# Side-chain swaps in a nanobody against a CSD domain-containing protein

The target is a CSD domain-containing protein from Pseudomonadota.

Target sequence: MTTGTVRYVVPDGGWGFISRDDKQPKVFLHISEVQAAGFDEIVKGQRWAFTLKAGQDGRMSATDLEVIA

Starting nanobody, numbered sequentially along the chain: EVQLVESGGGLVQPGGSLRLSCAASGVTLSIVSMGWFRQAPGKGREFVATHLDFPPYRRTNYADSVKGRFTISRDNAGNSVYLQMNSLRAEDTAVYYCLFVAISEDDLDDIYQYWGQGTQVTVSS

Co-folded model of the target and the binder:
Amino acid sequence: MTTGTVRYVVPDGGWGFISRDDKQPKVFLHISEVQAAGFDEIVKGQRWAFTLKAGQDGRMSATDLEVIA
Amino acid sequence: EVQLVESGGGLVQPGGSLRLSCAASGVTLSIVSMGWFRQAPGKGREFVATHLDFPPYRRTNYADSVKGRFTISRDNAGNSVYLQMNSLRAEDTAVYYCLFVAISEDDLDDIYQYWGQGTQVTVSS
């Protein structure tokens, strides 16, 4: 389980990036994952616990979100 | 130096069509999103359309007010984005801005936002 804070939200609100607490590279966050966790929008500053999912190019995205403090 | 140049704006009658273009130069980073926003006088900048390509996410999205009338597209090289605007209405009058979002993969996974200078669209009889 990985944890981090949303530090970037694109202006249309459809996706963002999480800065990880363990200082590893940022993780992509799509709004569909936030909605699956029961929330309407990506909020800069929100803290999440999540599972990493590697894409075909090795870039990481967040899944299985749980809100934390 | 990264530069984004919009073109294709102008004056058009209600019901007409325009096609906006936005071309990027000087971009050496991976462009993951391209989109269009607009700002009418006295209002905040509002979302119009976006294209995201960050696997496994490949999404287009439109504001409700333009669905069915506007279509976003891009060339295969990924350096240009277009907005086909059909069935234009007076309420579409605004300055239209393109937005490119790029990431660096080599250093800090930094995220870069580039805005164009804007192109005026005026829909009037």

Every structure and binding effect described here is predicted by computation, and none is measured.

## L99V + E105M

In the binder's CDR3, L99 rests on the target's P11, and E105 forms a salt bridge with the target's R59. Swapping both greatly weakens predicted affinity. V99 makes no lasting contact, and M105 lies against target R59 without a charge to pair with it. The binder also loses its packing on target D12 and its hydrogen bond to target Y8. Either the shorter side chain or the missing charge could be responsible, and the starting design remains the incumbent.

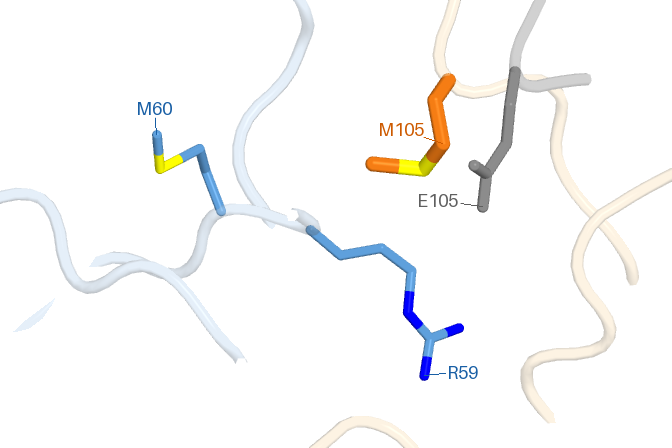
E105M beside target R59 and M60, with the old side chain in gray, the new one in orange and the target's residues in blue. These views use one predicted model apiece and draw its polar contacts as dashes; the text counts only contacts that most of the models share.

## L52Y + F54L

In CDR2, L52 packs against target W15 and F28, and F54 against target F17, F28 and R59. This mutant is predicted to bind far less strongly than the incumbent. Y52 keeps W15 but trades F28 for H30, to which it hydrogen-bonds. L54 exchanges F17 for W15, and binder S30 loses its hydrogen bond to target R59. Together, the swaps probably spoil the fit against the target's aromatic strand residues.

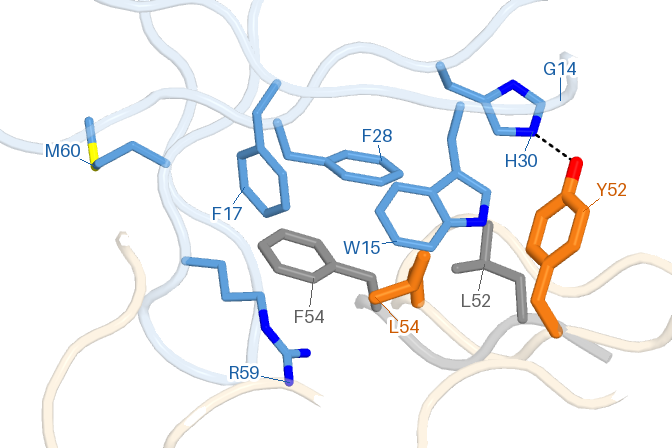
L52Y and F54L with target W15, F17, F28, H30 and R59.

## F54N + Y57I

Binder F54 covers target F17, F28 and R59, while its CDR2 neighbor Y57 packs on target F28 and H30 and hydrogen-bonds to the helix residue E33. With both replaced, predicted binding falls steeply. The mutant has no reliable modelled placement, so its contacts cannot be read. Removing both rings plausibly strips away too much of the surface that meets F28.

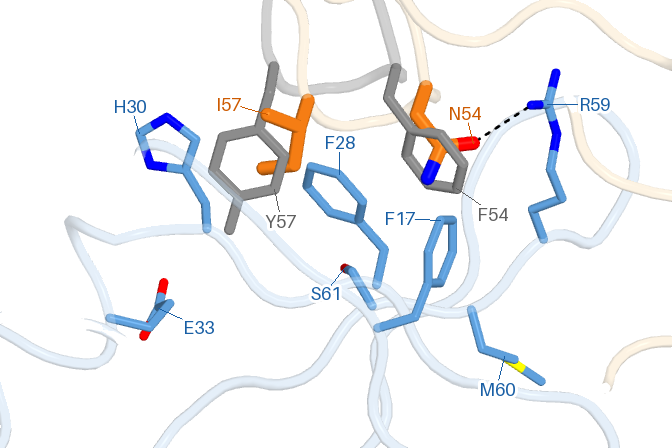
F54N and Y57I with target F17, F28, H30, E33 and R59.

## P56S + Q113R

P56 in CDR2 touches target K53. Q113 in CDR3 hydrogen-bonds to target Y8 and packs on both Y8 and P11. These swaps produce much weaker predicted binding, and the position of the binder becomes uncertain. Serine may loosen a loop that proline holds rigid, or the long, positive arginine may fit poorly beside Y8.

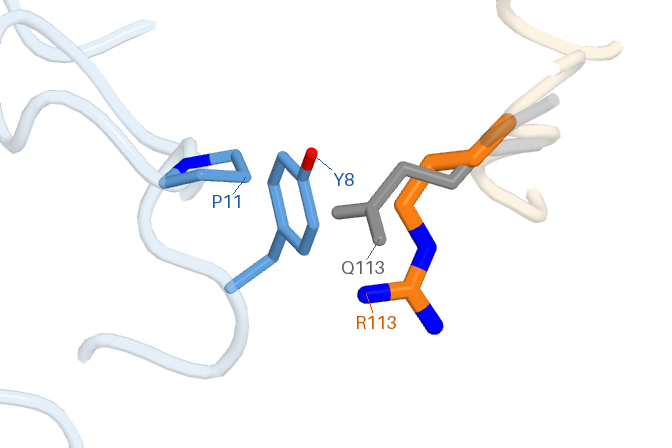
Q113R with target Y8 and P11.

## E105W + Q113F

Aromatic rings here replace binder E105, the salt-bridge partner of target R59, and binder Q113, which bonds to target Y8 and touches P11. Predicted engagement is sharply reduced. W105 packs on R59 and F113 on Y8, but the salt bridge and hydrogen bond are gone. Binder L99 leaves P11, and packing on target D12 gives way to a hydrogen bond from binder T50. Nonpolar bulk appears to be a poor substitute for polar pairing at one or both sites.

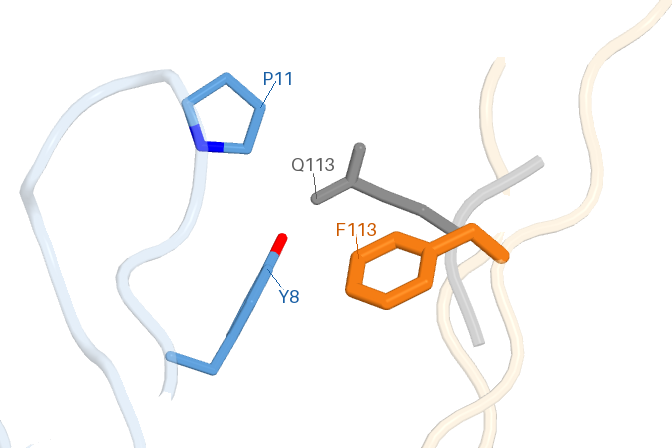
Q113F with target Y8 and P11.

## F54Y + D110G

Binder F54 sits against target F17, F28 and R59, whereas D110 in CDR3 only grazes the target's loop residue K26. The pair of swaps improves predicted affinity, and this mutant becomes the incumbent. Y54 keeps the phenylalanine's partners, and G110 remains marginal. Nearby, the backbone of binder S104 and D107 now hydrogen-bonds to K26, and binder I111 packs against it. Glycine's flexibility may let CDR3 settle around the lysine, although neither swap is tested alone.

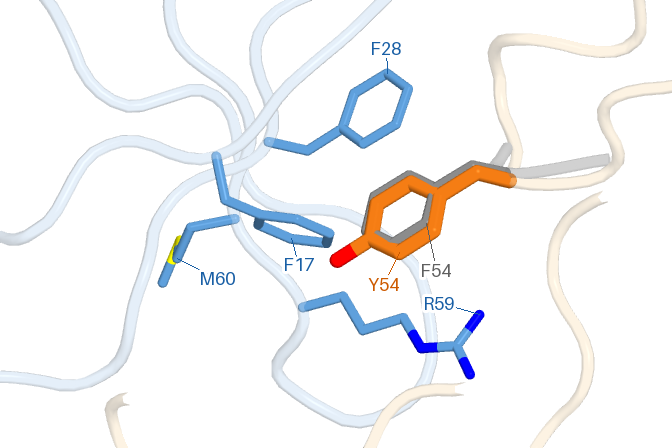
F54Y with target F17, F28, R59 and M60.

## L108I

L108 in CDR3 leans on target P25. The isoleucine mutant is expected to bind about as strongly as the incumbent, which stays in place. I108 merely brushes the target loop from K23 to K26, while binder I103 gains contact with K26. Close packing on P25 seems dispensable.

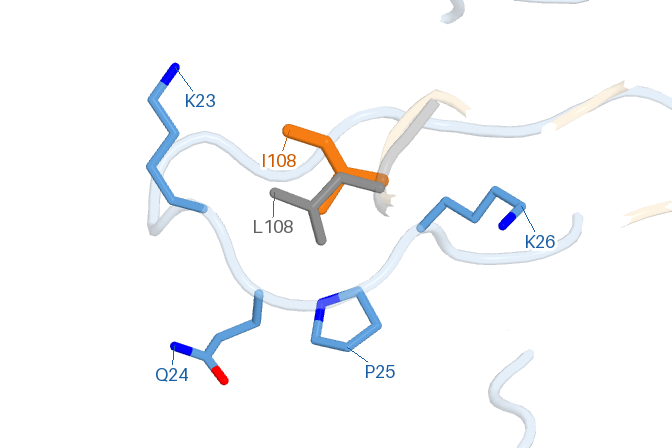
L108I with target K23, Q24, P25 and K26.

## Y57G + D107Y

Binder Y57 engages target F28, H30 and E33, and binder D107 bonds to target K26 through its backbone. Predicted binding moves far downward with these swaps. Y107 preserves the backbone bond, but G57 has no stable contact. Binder P55 comes against target G55 and R59, and binder V32 leaves target W15. The missing ring at 57 is the likelier cause, though an effect of Y107 cannot be excluded.

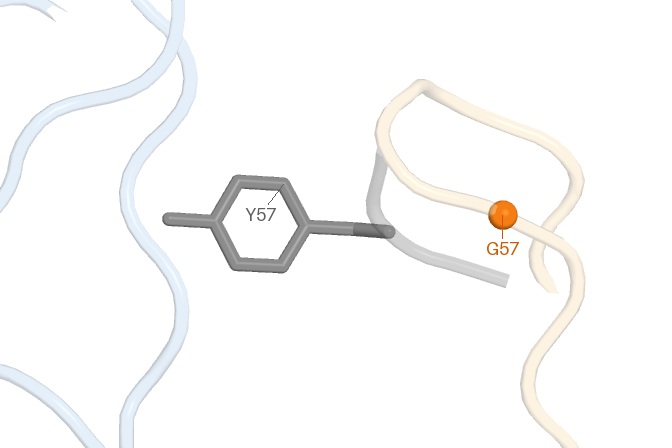
Y57G, with the old binder laid onto the new pose and no target residue near enough to be drawn.

## L52F

Binder L52 lies against target W15 and F28. Phenylalanine alone at this position yields far weaker predicted binding. F52 touches the same residues, but binder Y57 loses target H30 and E33 and bonds to target S61 instead, while the binder's own R59 packs on H30. The larger side chain may force its CDR2 neighbors to rearrange.

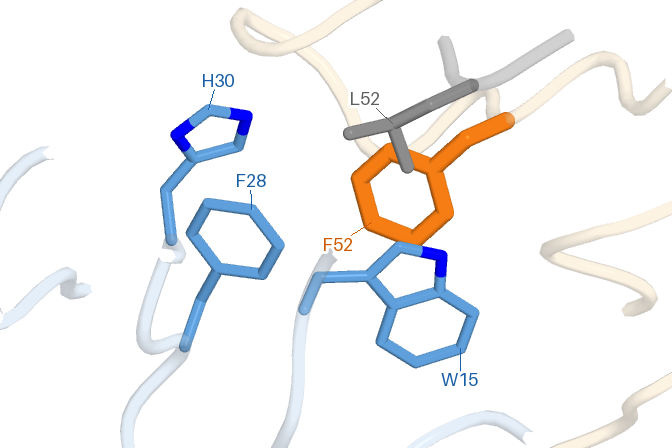
L52F with target W15, F28 and H30.

## L52M

The same leucine, on target W15 and F28, now becomes methionine. Modelled engagement is greatly reduced relative to the incumbent. M52 keeps both partners and nothing else visibly changes, so the contacts do not explain the loss. Taken with the aromatic swaps at 52, it suggests a need for leucine's compact, branched shape beyond simple hydrophobicity.

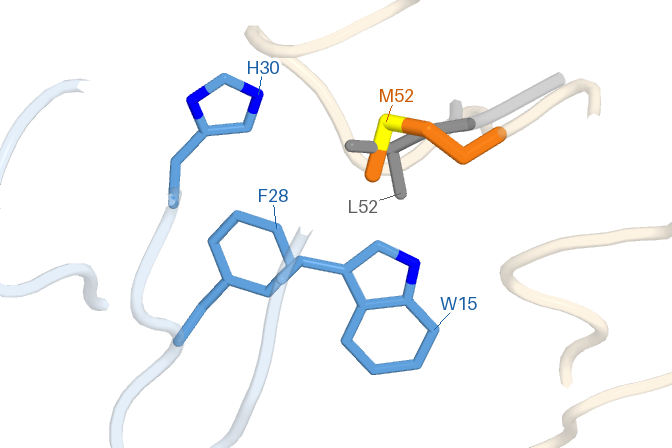
L52M with target W15, F28 and H30.

## Y57N + Q113R

Binder Y57 contacts target F28, H30 and E33, and binder Q113 contacts target Y8 and P11. The combination severely weakens predicted affinity and leaves no trustworthy docked structure. Both mutants carrying R113 behave this way, which casts suspicion on arginine, but asparagine's inability to cover the same surface as tyrosine could also account for it.

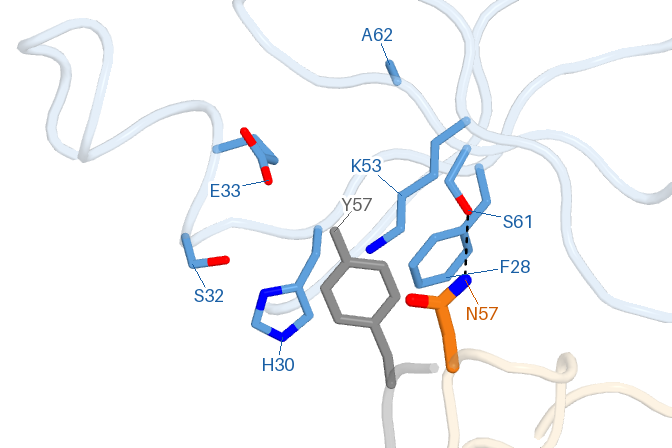
Y57N with target F28, H30, E33, K53 and S61.

## Y54I + Y57W

Binder Y54 packs on target F17, F28 and R59, and binder Y57 packs on F28 and H30 while bonding to E33. This mutant is predicted to bind much less strongly than the incumbent. I54 loses F17. W57 keeps F28 and H30, adds target S61, and hydrogen-bonds to H30 in place of E33, while binder P55 reaches target D57. The new contacts do not compensate, perhaps because 54 needs a flat ring or because tryptophan is too large at 57.

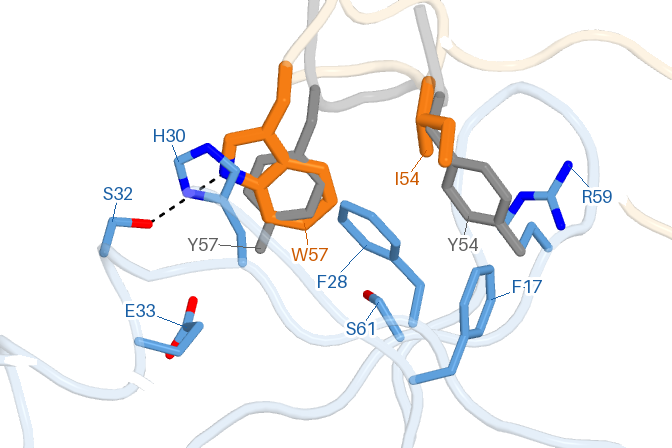
Y54I and Y57W with target F17, F28, H30, E33, R59 and S61.

## Y54H

Histidine places a smaller ring where binder Y54 meets target F17, F28 and R59. Predicted binding shows no clear movement, and the incumbent keeps its tyrosine. H54 retains F28 and R59 but not F17, and binder Y57 loses its bond to target E33. Binder P55 and I103 gain contact with target R59 and K26, respectively. Since the mutants with leucine, asparagine or isoleucine at 54 all fare badly, albeit alongside other swaps, a ring may matter more than reaching F17.

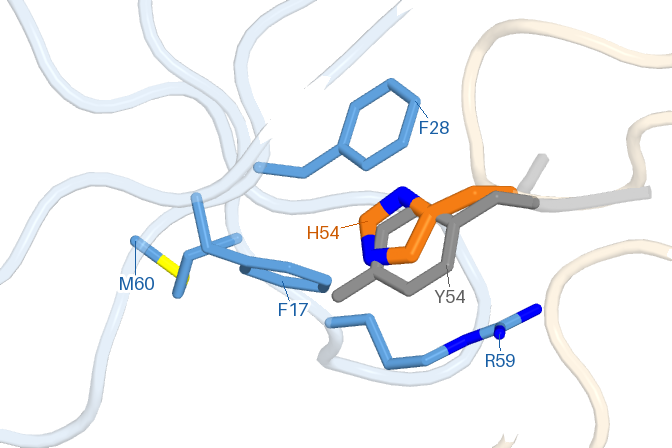
Y54H with target F17, F28, R59 and M60.

## V32I + Q113E

V32 in CDR1 packs on target W15, while binder Q113 bonds to target Y8 and packs on Y8 and P11. These swaps produce tighter predicted binding, and both pass into the new incumbent. I32 reaches target F17 as well as W15, and E113 preserves the glutamine's contacts. The added methylene may fill space beside the aromatic rings, and the carboxylate may accept a stronger hydrogen bond from Y8. Their contributions cannot be separated.

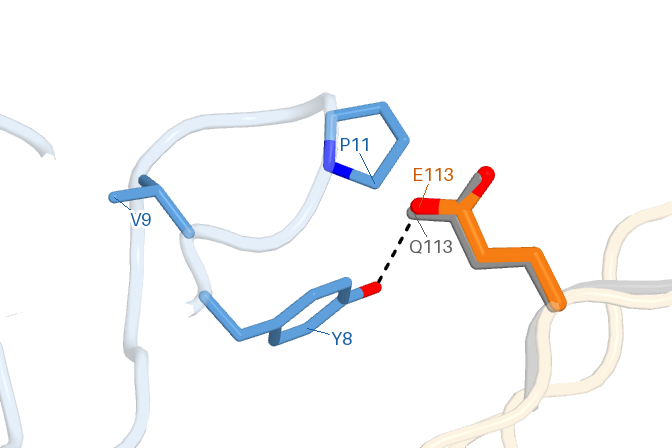
Q113E with target Y8, V9 and P11.

## L99Q

Binder L99 rests on the target's loop residue P11. With glutamine there, predicted engagement is reduced, and the incumbent stands. Q99 only skims target V10 and P11. As valine also fails to hold this contact, the site probably prefers a nonpolar side chain long enough to reach the proline ring.

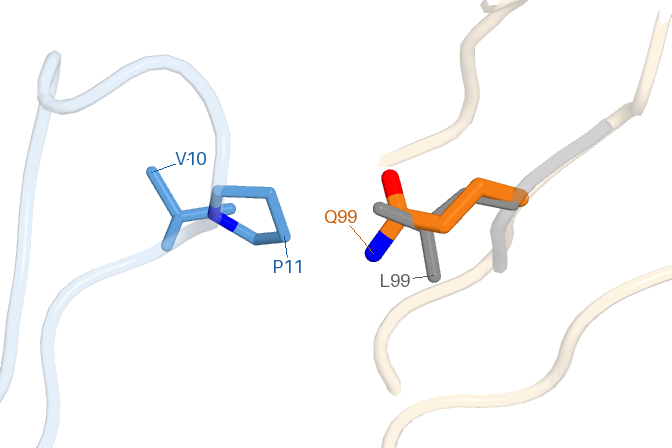
L99Q with target V10 and P11.

## E105D

Binder E105 packs against target R59 and forms a salt bridge with it. Shortening it to aspartate improves predicted affinity, and the mutant takes over as the incumbent. D105 keeps both interactions. Binder S30 hydrogen-bonds to target R59, binder P55 packs on target Q56, and binder Y57 hydrogen-bonds to target K53. The shorter acid may hold the arginine in a better position while supplying the charge that methionine and tryptophan lack.

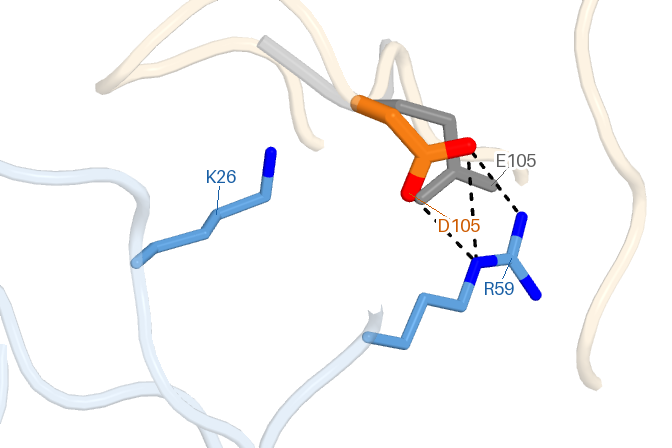
E105D with target K26 and R59.

## S104D + I111V

In CDR3, S104 bonds to target K26 through its backbone, and I111 packs on target Y8, F17 and K26. This mutant is predicted to bind about as strongly as the incumbent, so neither swap is kept. D104 and V111 reproduce the earlier contacts. A backbone bond can plausibly tolerate a different side chain, and valine seems large enough to reach the same partners.

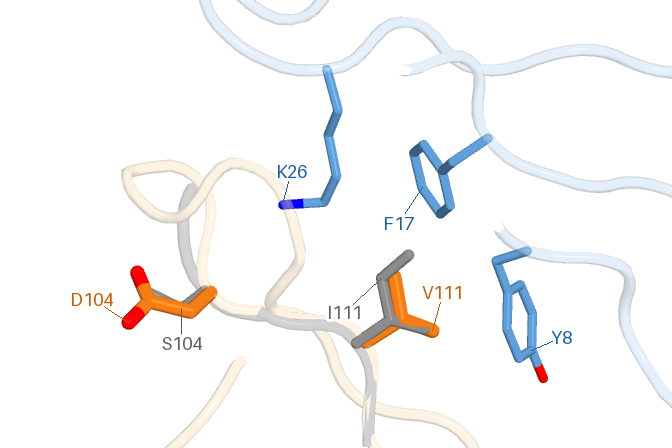
S104D and I111V with target Y8, F17 and K26.

## V32I + F54Y + E105D + D110G + Q113E

The best design overall carries these five swaps. It is predicted to bind far more strongly than the starting nanobody, and its interface is modelled with confidence.

Final sequence: EVQLVESGGGLVQPGGSLRLSCAASGVTLSIISMGWFRQAPGKGREFVATHLDYPPYRRTNYADSVKGRFTISRDNAGNSVYLQMNSLRAEDTAVYYCLFVAISDDDLDGIYEYWGQGTQVTVSS

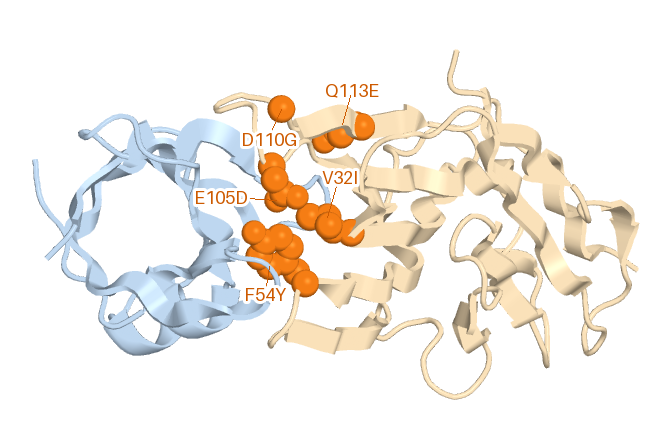
The whole final complex, with the target in pale blue, the binder in pale orange and the side chains that differ from the start as orange spheres.

## What the target wants from a binder

The predictions favor close, well-shaped packing on the target's aromatic strand residues W15, F17 and F28, supplied by binder I32, S33, L52, Y54, Y57, V101 and I103. Position 52 is especially demanding, since even phenylalanine or methionine is very costly in place of leucine. Position 54 appears to want a ring, with histidine doing about as well as tyrosine. Tyrosine is the safest choice at 57, although its replacements are all tested alongside other swaps.

Around this core, the predictions favor an acid at binder 105 to pair with target R59, preferably aspartate. They also favor a hydrogen-bond acceptor such as glutamate at 113 for target Y8, and leucine at 99 for target P11. Target K26 is held by the CDR3 backbone at 104 and 107, an arrangement that appears when G110 and Y54 arrive together. Binder positions 104, 108 and 111 tolerate the modest changes tried, with no predicted gain.

The choices to avoid are replacing L52 or putting a polar or shorter residue at 99. On the less direct evidence of paired swaps, the predictions also disfavor losing the ring at 54 or the tyrosine at 57, removing the charge at 105, and placing arginine or phenylalanine at 113.